# Mutating a nanobody against a Streptomyces nucleotidyltransferase domain protein

The starting design is a nanobody (VHH) modelled against a nucleotidyltransferase domain-containing protein from Streptomyces. Its CDR2 lies along a target helix and the following loop, from Leu71 to Ala81, with binder Arg54 salt-bridged to target Asp72. In CDR3, Phe102 sits against target Leu70, Leu71 and Leu110, while residues 108 to 111 reach target Glu90 and the stretch from Pro119 to Gln123.

Target sequence: MTPTLVDPHAVPAVLRPYFTELVRRTHRLCGARLVSVVAVGSVALGDYRHGRSDVDVTVVLDGPPPASLLLDLAAELAHPALPCPAAGLELAVYDVGFAARPSGDAGYLLDLNTGPLLPFAGQVAGADAP

Starting nanobody: QVQLQESGGGLVQTGGSLRLSCKASGRTSNILDMAWSRQAPGKQREFVASIVLRLGATYYSGSVKGRFTVSRDNAKETVYLQMNDLKPEDSAVYYCAANAPFPGRSRRGSYDYWGRGTQVTVSS

Here is the predicted structure of the unmutated complex.
């Protein structure tokens, strides 16, 4: 199977090395399960503002992955392992069946939020801590 | 459910060293990363250092880079913060925090679990 992968030359130049490595690691870890890695949000819409905008990515897998694959992917894409040059990374992993069907439920396999400001922005607010 | 317990805080002279520990217990198998943050009186809580447990990758705030080292012992489910060349401005309550973004939920802008904190006081 040939996955659909975001073209690093289709993203803002400042993000190109980041997307290249993100795609490479995702493809290596997911292997034959990988259906797609695509940019969404401001990068996809062409209104990305460096210094302000997040990077948003959707990954689609075919078939149920082992939990260890999702944990390995999260670990390799977390900011300490792959520093994000944007305000942060929001990455969601879906199964191909869910991605084909609109739903109100949280059907993602993984929802990763990481970055130089994440996860600490909410800690400053303090109100949600016990 | 994950519980985090810090230890190792105390009083130390400027230029001294201190080692903090954070032990995780409960459902620890899904923890992705652990971090240290700190809060001084009248200041906002600030990030200090983090470590990805599966890989050992680390990330440091600029204010502590080169002086502090975060490390892990996965068999003991513990992370450490070695603090060297301490300064009075390092005085704060130090909190351990953890993310467990799987299965199916993560928090934007916040760690999923927090410890109660341990006081570090650096005297002149």
């Amino acid at each position: 199977m040939t996955p659909t992968l975001v073209d690093p030359h289709a993203v803002p130049a400042v993000l190109r090395p980041y997307f290249t490595e993100l795609v490479r690691r995702t493809h290596r870890l997911c292997g034959a399960r990988l259906v797609s890695v695509v940019a969404v949000g401001s990068v996809a819409l062409g209104d990305y503002r460096h210094g302000r905008s997040d990077v948003d990515v959707t990954v689609v897998l075919d078939g149920p992955p082992p939990a260890s694959l999702l944990l390995d992917l999260a670990a390799e894409l977390a900011h300490p392992a792959l520093p994000c040059p944007a305000a942060g990374l929001e990455l969601a992993v879906y199964d191909v069946g869910f991605a084909a069907r609109p739903s109100g439920d949280a059907g993602y396999l993984l929802d990763l939020n990481t970055g130089p400001l994440l996860p600490f922005a909410g800690q400053v607010a303090g109100a949600d801590a016990p | 459910q994950v519980q985090l317990q810090e230890s190792g805080g105390g009083l130390v002279q400027t230029g001294g060293s201190l080692r903090l520990s954070c032990k995780a217990s409960g459902r620890t198998s899904n923890i992705l990363d652990m971090a240290w943050s700190r809060q001084a009186p009248g200041k906002q809580r600030e990030f200090v250092a983090s470590i990805v447990l599966r890989l050992g990758a680390t990330y440091y705030s600029g204010s502590v880079k080169g002086r502090f080292t975060v490390s892990r012992d996965n068999a003991k489910e513990t992370v450490y913060l070695q603090m060297n060349d301490l300064k009075p401005e390092d005085s704060a309550v130090y909190y351990c925090a953890a993310n467990a973004p799987f299965p199916g939920r993560s928090r934007r802008g916040s760690y999923d679990y927090w410890g109660r904190g341990t006081q570090v006081t650096v005297s002149s």

Numbering is sequential along each chain, not by an antibody scheme. All structures and outcomes here are computed, and none comes from an assay. Each mutant is built on and compared with the current lead, initially the starting design.

## Asn30Ser + Ser106Pro + Ser110Asp

Binder Asn30 grazes target Leu71, Ser106 brushes Asp111 and Asn113, and Ser110 hydrogen-bonds to Gln123. The combination is predicted to be very damaging, and no reliable pose emerges. Burying a charge at 110 or stiffening CDR3 could be responsible, but the effects cannot be separated.

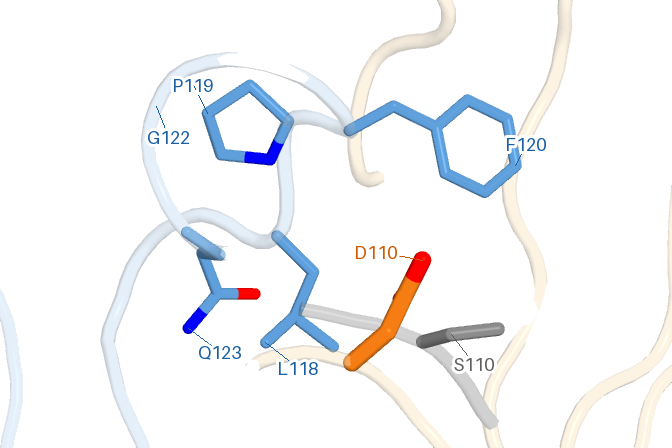
Ser110Asp near target Pro119 and Gln123, with the old side chain gray, the new one orange and target residues blue. Each close-up shows one of several predicted models, with close polar atoms joined by dashes; only those that persist from model to model count as bonds in the text.

## Arg54Tyr + Gly109Asp + Ser110Tyr

Besides pairing with target Asp72, binder Arg54 lies across Leu71 and Ala75. Gly109 makes backbone hydrogen bonds with target Ala121 and Gly122, next to Ser110's bond to Gln123. This mutant is a far poorer predicted binder, with no dependable placement. Tyrosine cannot replace the salt bridge, and a side chain at 109 may obstruct the backbone pairing.

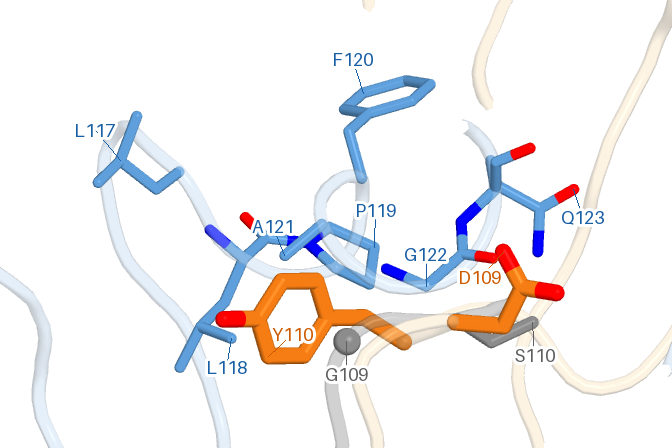
Ser110Tyr + Gly109Asp laid onto the earlier pose, near target Ala121, Gly122 and Gln123.

## Ser106Arg + Arg108Leu + Gly109Glu

In CDR3, Ser106 is at the interface edge, Arg108 forms a salt bridge with target Glu90, and Gly109 pairs with the target backbone. The calculation strongly disfavors the set and leaves the pose uncertain. Removing a positive charge and adding a negative one near Glu90 is a plausible cause.

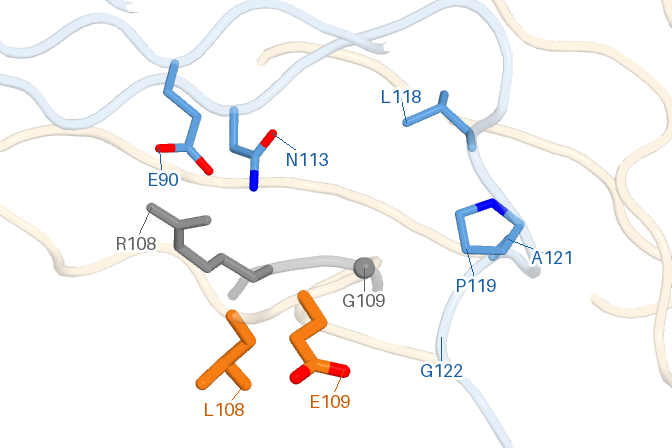
Arg108Leu + Gly109Glu near target Glu90, Ala121 and Gly122.

## Arg108Leu

Here only the binder's partner for target Glu90 changes. The mutation is predicted to be very harmful, leaving no convincing complex. Leucine cannot form an ion pair, which suggests that the starting arrangement of CDR3 leans on this one.

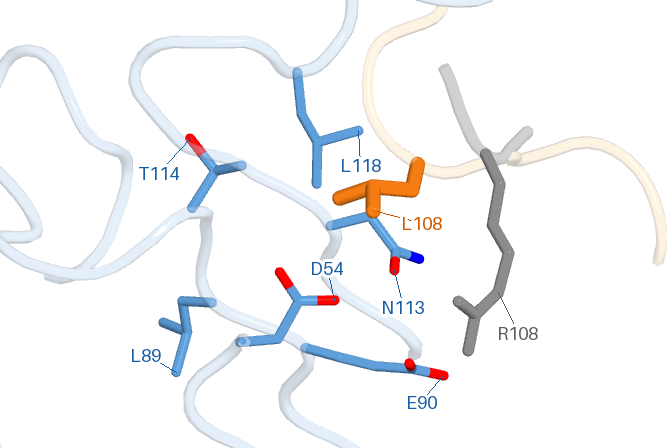
Arg108Leu laid onto the earlier pose, near target Glu90, Asn113 and Leu118.

## Arg54Ser + Gly104Ile + Gly109Asn

Binder Arg54 holds target Asp72, Gly104 has no lasting contact, and Gly109 meets Ala121 and Gly122. Predicted binding is much poorer, and the nanobody finds no clear position. Serine gives up the salt bridge, and replacing two glycines may restrict the bends CDR3 can make.

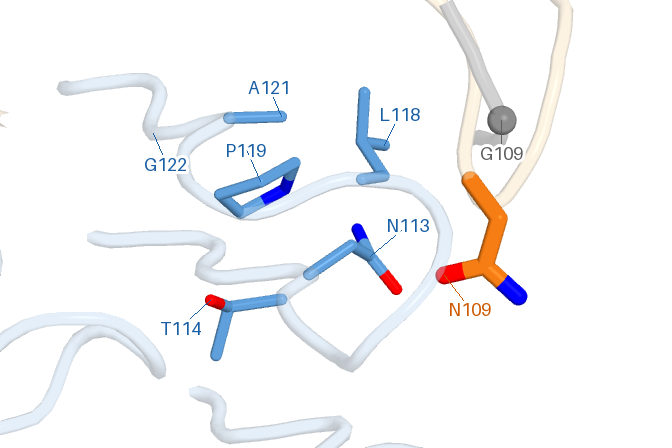
Gly109Asn near target Pro119, Ala121 and Gly122.

## Ser29Arg + Leu55Tyr + Gly104Ser

Binder Ser29 skims target Leu71, Leu55 rests on Ala75 and Glu76, and Gly104 lacks a regular partner. These mutations are heavily disfavored by the calculation, with no trustworthy pose. Tyrosine may fit the helix surface less well than leucine, though the other two could contribute.

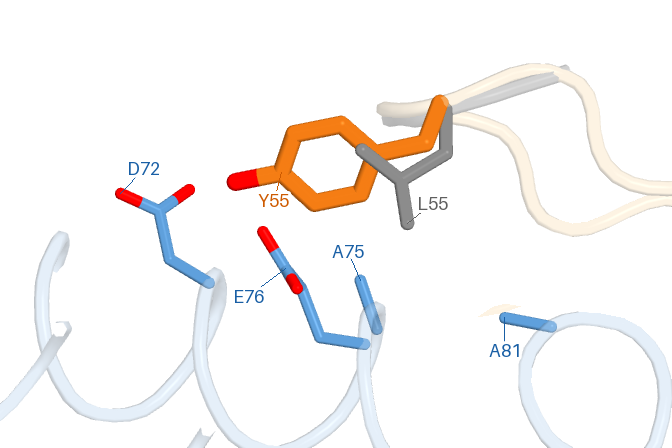
Leu55Tyr laid onto the earlier pose, near target Ala75 and Glu76.

## Ala57Asn

The methyl group of Ala57, in CDR2, sits against target Pro80 and Ala81. Asparagine is predicted to be harmful. It touches the same residues, but the pose moves and binder Tyr111 loses target Pro119. A larger, polar group probably suits this small nonpolar spot poorly.

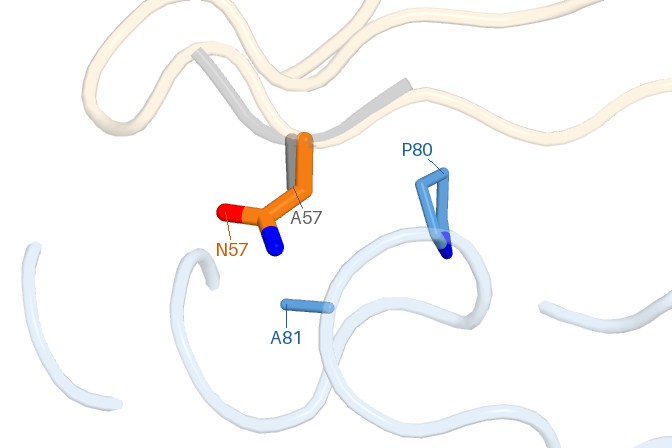
Ala57Asn beside target Pro80 and Ala81.

## Ser50Arg + Gly109Asp + Ser110Tyr

Binder Ser50 lightly meets target Pro80, while Gly109 and Ser110 hydrogen-bond along Ala121 to Gln123. The calculation comes down firmly against this mutant and cannot place it reliably. Every replacement of Gly109 so far has fared badly, consistent with a tight fit there, but always alongside other mutations.

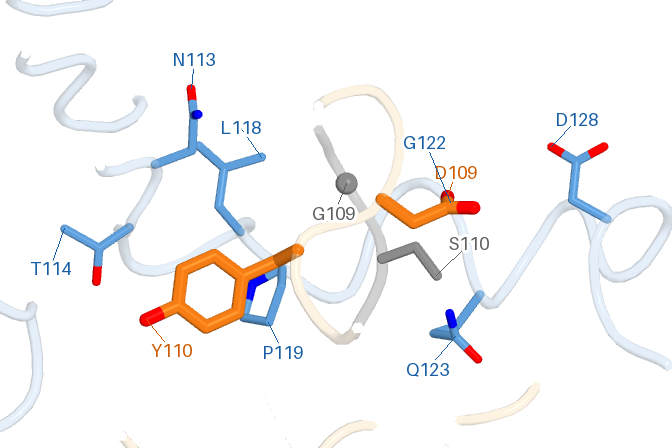
Ser110Tyr + Gly109Asp laid onto the earlier pose, near target Pro119, Gly122 and Gln123.

## Thr58Val + Tyr59Phe + Pro101Val

Binder Thr58 grazes target Pro80, Tyr59 lies against His79 and Pro80, and Pro101 brushes Leu110 and Asp111. Together the mutations are predicted to be highly damaging, and the pose is unresolved. Two hydroxyls and a backbone-constraining proline disappear, and the contacts do not show which loss matters.

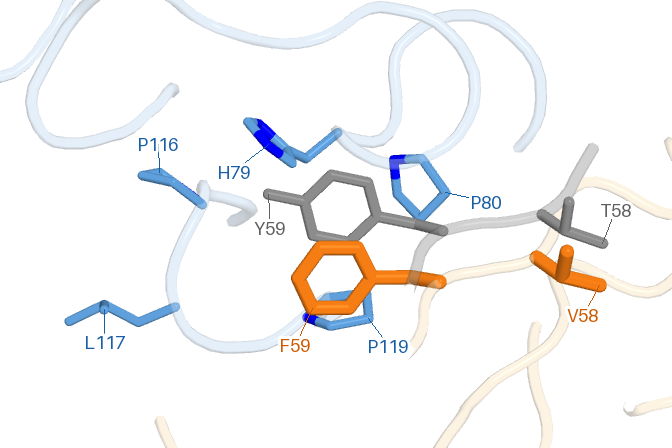
Tyr59Phe + Thr58Val near target His79 and Pro80.

## Val52Ile + Ser106Arg + Arg108Lys

Binder Val52 fits between target Ala75 and Pro80, Ser106 skims Asp111 and Asn113, and Arg108 pairs with Glu90. The result is a poorer predicted binder. Ile52 keeps both neighbors, Arg106 settles against Asn113, and Lys108 retains the salt bridge, so the contacts offer no obvious explanation.

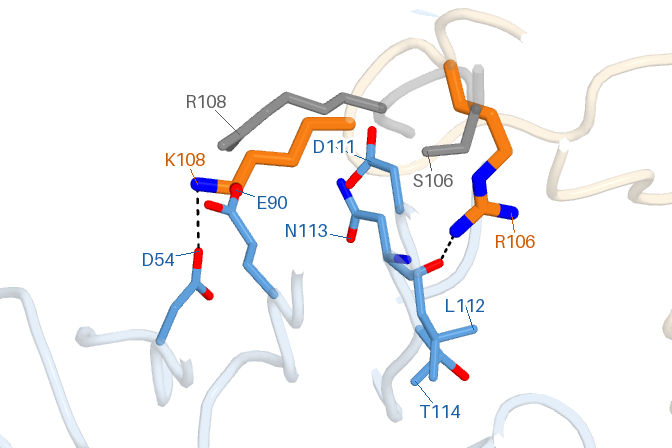
Arg108Lys + Ser106Arg near target Glu90, Asp111 and Asn113.

## Val52Ile

This adds one carbon to the binder side chain between target Ala75 and Pro80. The calculation disfavors it. Both contacts persist, but the nanobody shifts and Arg108 loses its salt bridge to target Glu90. Valine may already fill the space, which could also help explain the previous mutant.

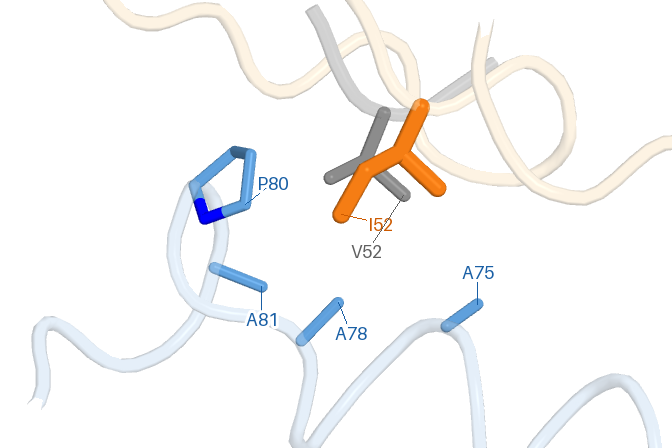
Val52Ile among target Ala75, Ala78 and Pro80.

## Asn30Asp + Phe102Trp + Gly104Leu

Binder Asn30 is at the fringe of target Leu71, Phe102 nestles among Leu70, Leu71 and Leu110, and Gly104 makes no consistent contact. This set is predicted to be damaging. Asp30 and Leu104 add no contacts, while Trp102 trades the three leucines for target Leu109. The bigger ring may not fit the patch, although it is not tested alone.

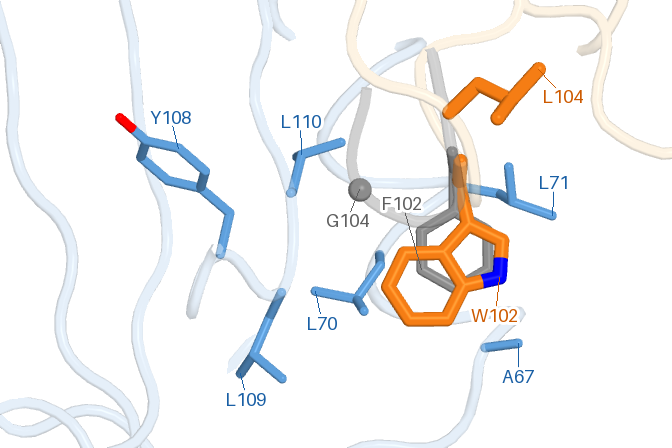
Phe102Trp + Gly104Leu near target Leu70, Leu71, Leu109 and Leu110.

## Leu55Thr

Leu55, in CDR2, covers target Ala75 and Glu76. Threonine makes a much poorer predicted binder, without a credible pose. It is shorter and more polar, so it likely cannot supply leucine's hydrophobic cover over the helix.

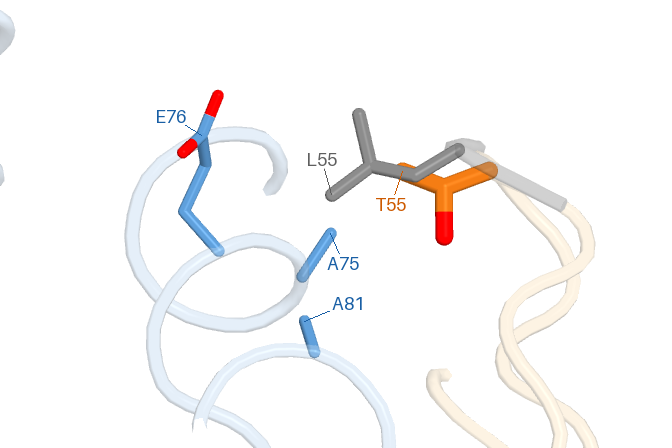
Leu55Thr near target Ala75, Glu76 and Ala81.

## Thr58Pro + Ser106Pro + Arg108Leu

Binder Thr58 makes slight contact with target Pro80, Ser106 brushes Asp111 and Asn113, and Arg108 pairs with Glu90. The combination is predicted to be advantageous, and all three mutations pass into the current lead.

Pro58 still only grazes Pro80, and neither Pro106 nor Leu108 has a steady partner. The pose shifts, bringing binder Pro103 against target Tyr108 and binder Ser110 against Pro119. Since Arg108Leu alone is very harmful in the calculation, context matters: the prolines may favor an arrangement that no longer needs the salt bridge. No single mutation can take the credit.

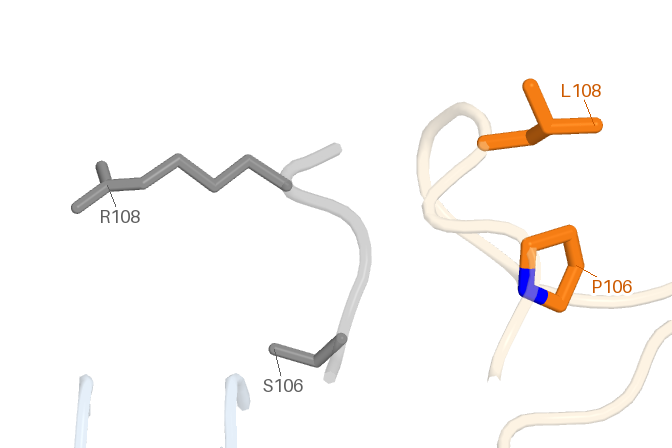
Arg108Leu + Ser106Pro, with the old binder laid onto the new pose and no target residue close enough to draw.

## Val52Ile + Ala57Asn + Pro103Leu

In the current lead, binder Val52 touches target Ala75 and Pro80, Ala57 touches Pro80, and Pro103 lies on Tyr108. The mutant is strongly disfavored by the calculation, and no reliable pose remains. The first two mutations were each disfavored in the starting design, so the loss cannot be pinned on Pro103Leu.

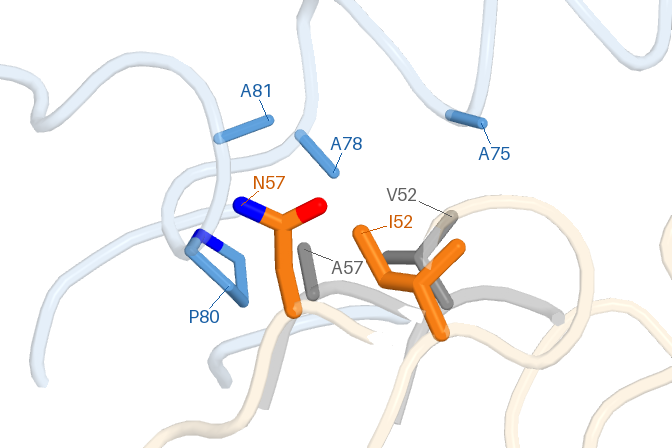
Val52Ile + Ala57Asn near target Ala75, Pro80 and Ala81.

## Ala100Asn

Ala100, in CDR3, has no persistent contact with the target. Asparagine is predicted to be helpful and is kept. It also has no steady partner, but binder Phe102 gains target Ala67 and Pro103 gains Leu109, while binder Arg105 loses Asp111. The effect looks indirect, perhaps through the shape of the loop.

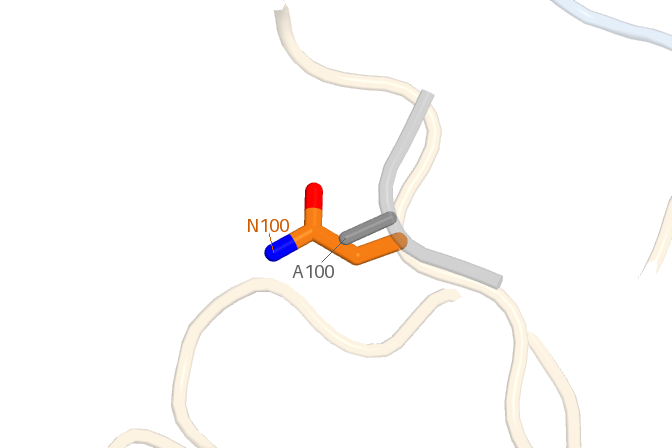
Ala100Asn, with no target residue close enough to draw.

## What this target wants from a binder

The best design carries Thr58Pro + Ala100Asn + Ser106Pro + Arg108Leu. It is a far better predicted binder than the start, with a confidently modelled interface.

Final nanobody: QVQLQESGGGLVQTGGSLRLSCKASGRTSNILDMAWSRQAPGKQREFVASIVLRLGAPYYSGSVKGRFTVSRDNAKETVYLQMNDLKPEDSAVYYCAANNPFPGRPRLGSYDYWGRGTQVTVSS

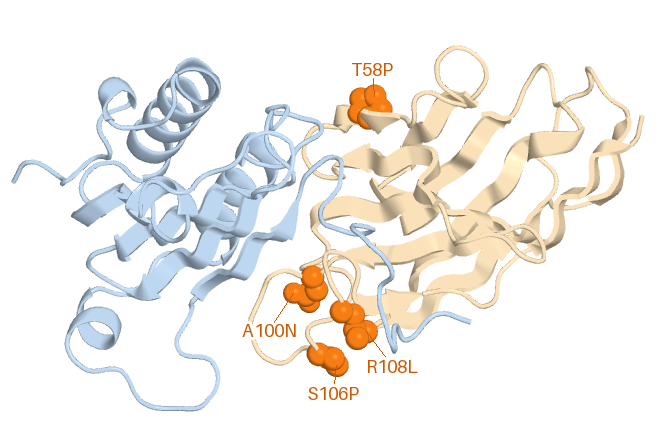
The final complex, with the target pale blue, the binder pale orange and side chains that differ from the start as orange spheres.

The predictions favor closely fitted, mostly nonpolar cover for the target's helix and Pro80 loop. That means compact Val52 and Ala57 and hydrophobic Leu55, with Leu32 on target Ala74 and Ala75, Tyr59 on His79 and Pro80, and Arg54 opposite Asp72. They disfavor extra bulk at 52, asparagine at 57 and threonine at 55.

In CDR3, the favored design puts Phe102 on target Ala67, Leu70, Leu71 and Leu110, and Pro103 on Tyr108 and Leu109, while Pro101 makes a backbone hydrogen bond with Asp111. Binder Ser110 and Tyr111 cover target Pro119, and framework Phe47 meets Phe120. Tryptophan at 102 and replacements of Gly109 look risky, though they appear only in combinations.

The calculation favors keeping the salt bridge to target Glu90 in the starting pose, yet does without it in the shifted one. None of the retained mutations makes a substantial contact itself, so the predicted gains seem to come from how the loops present their other residues.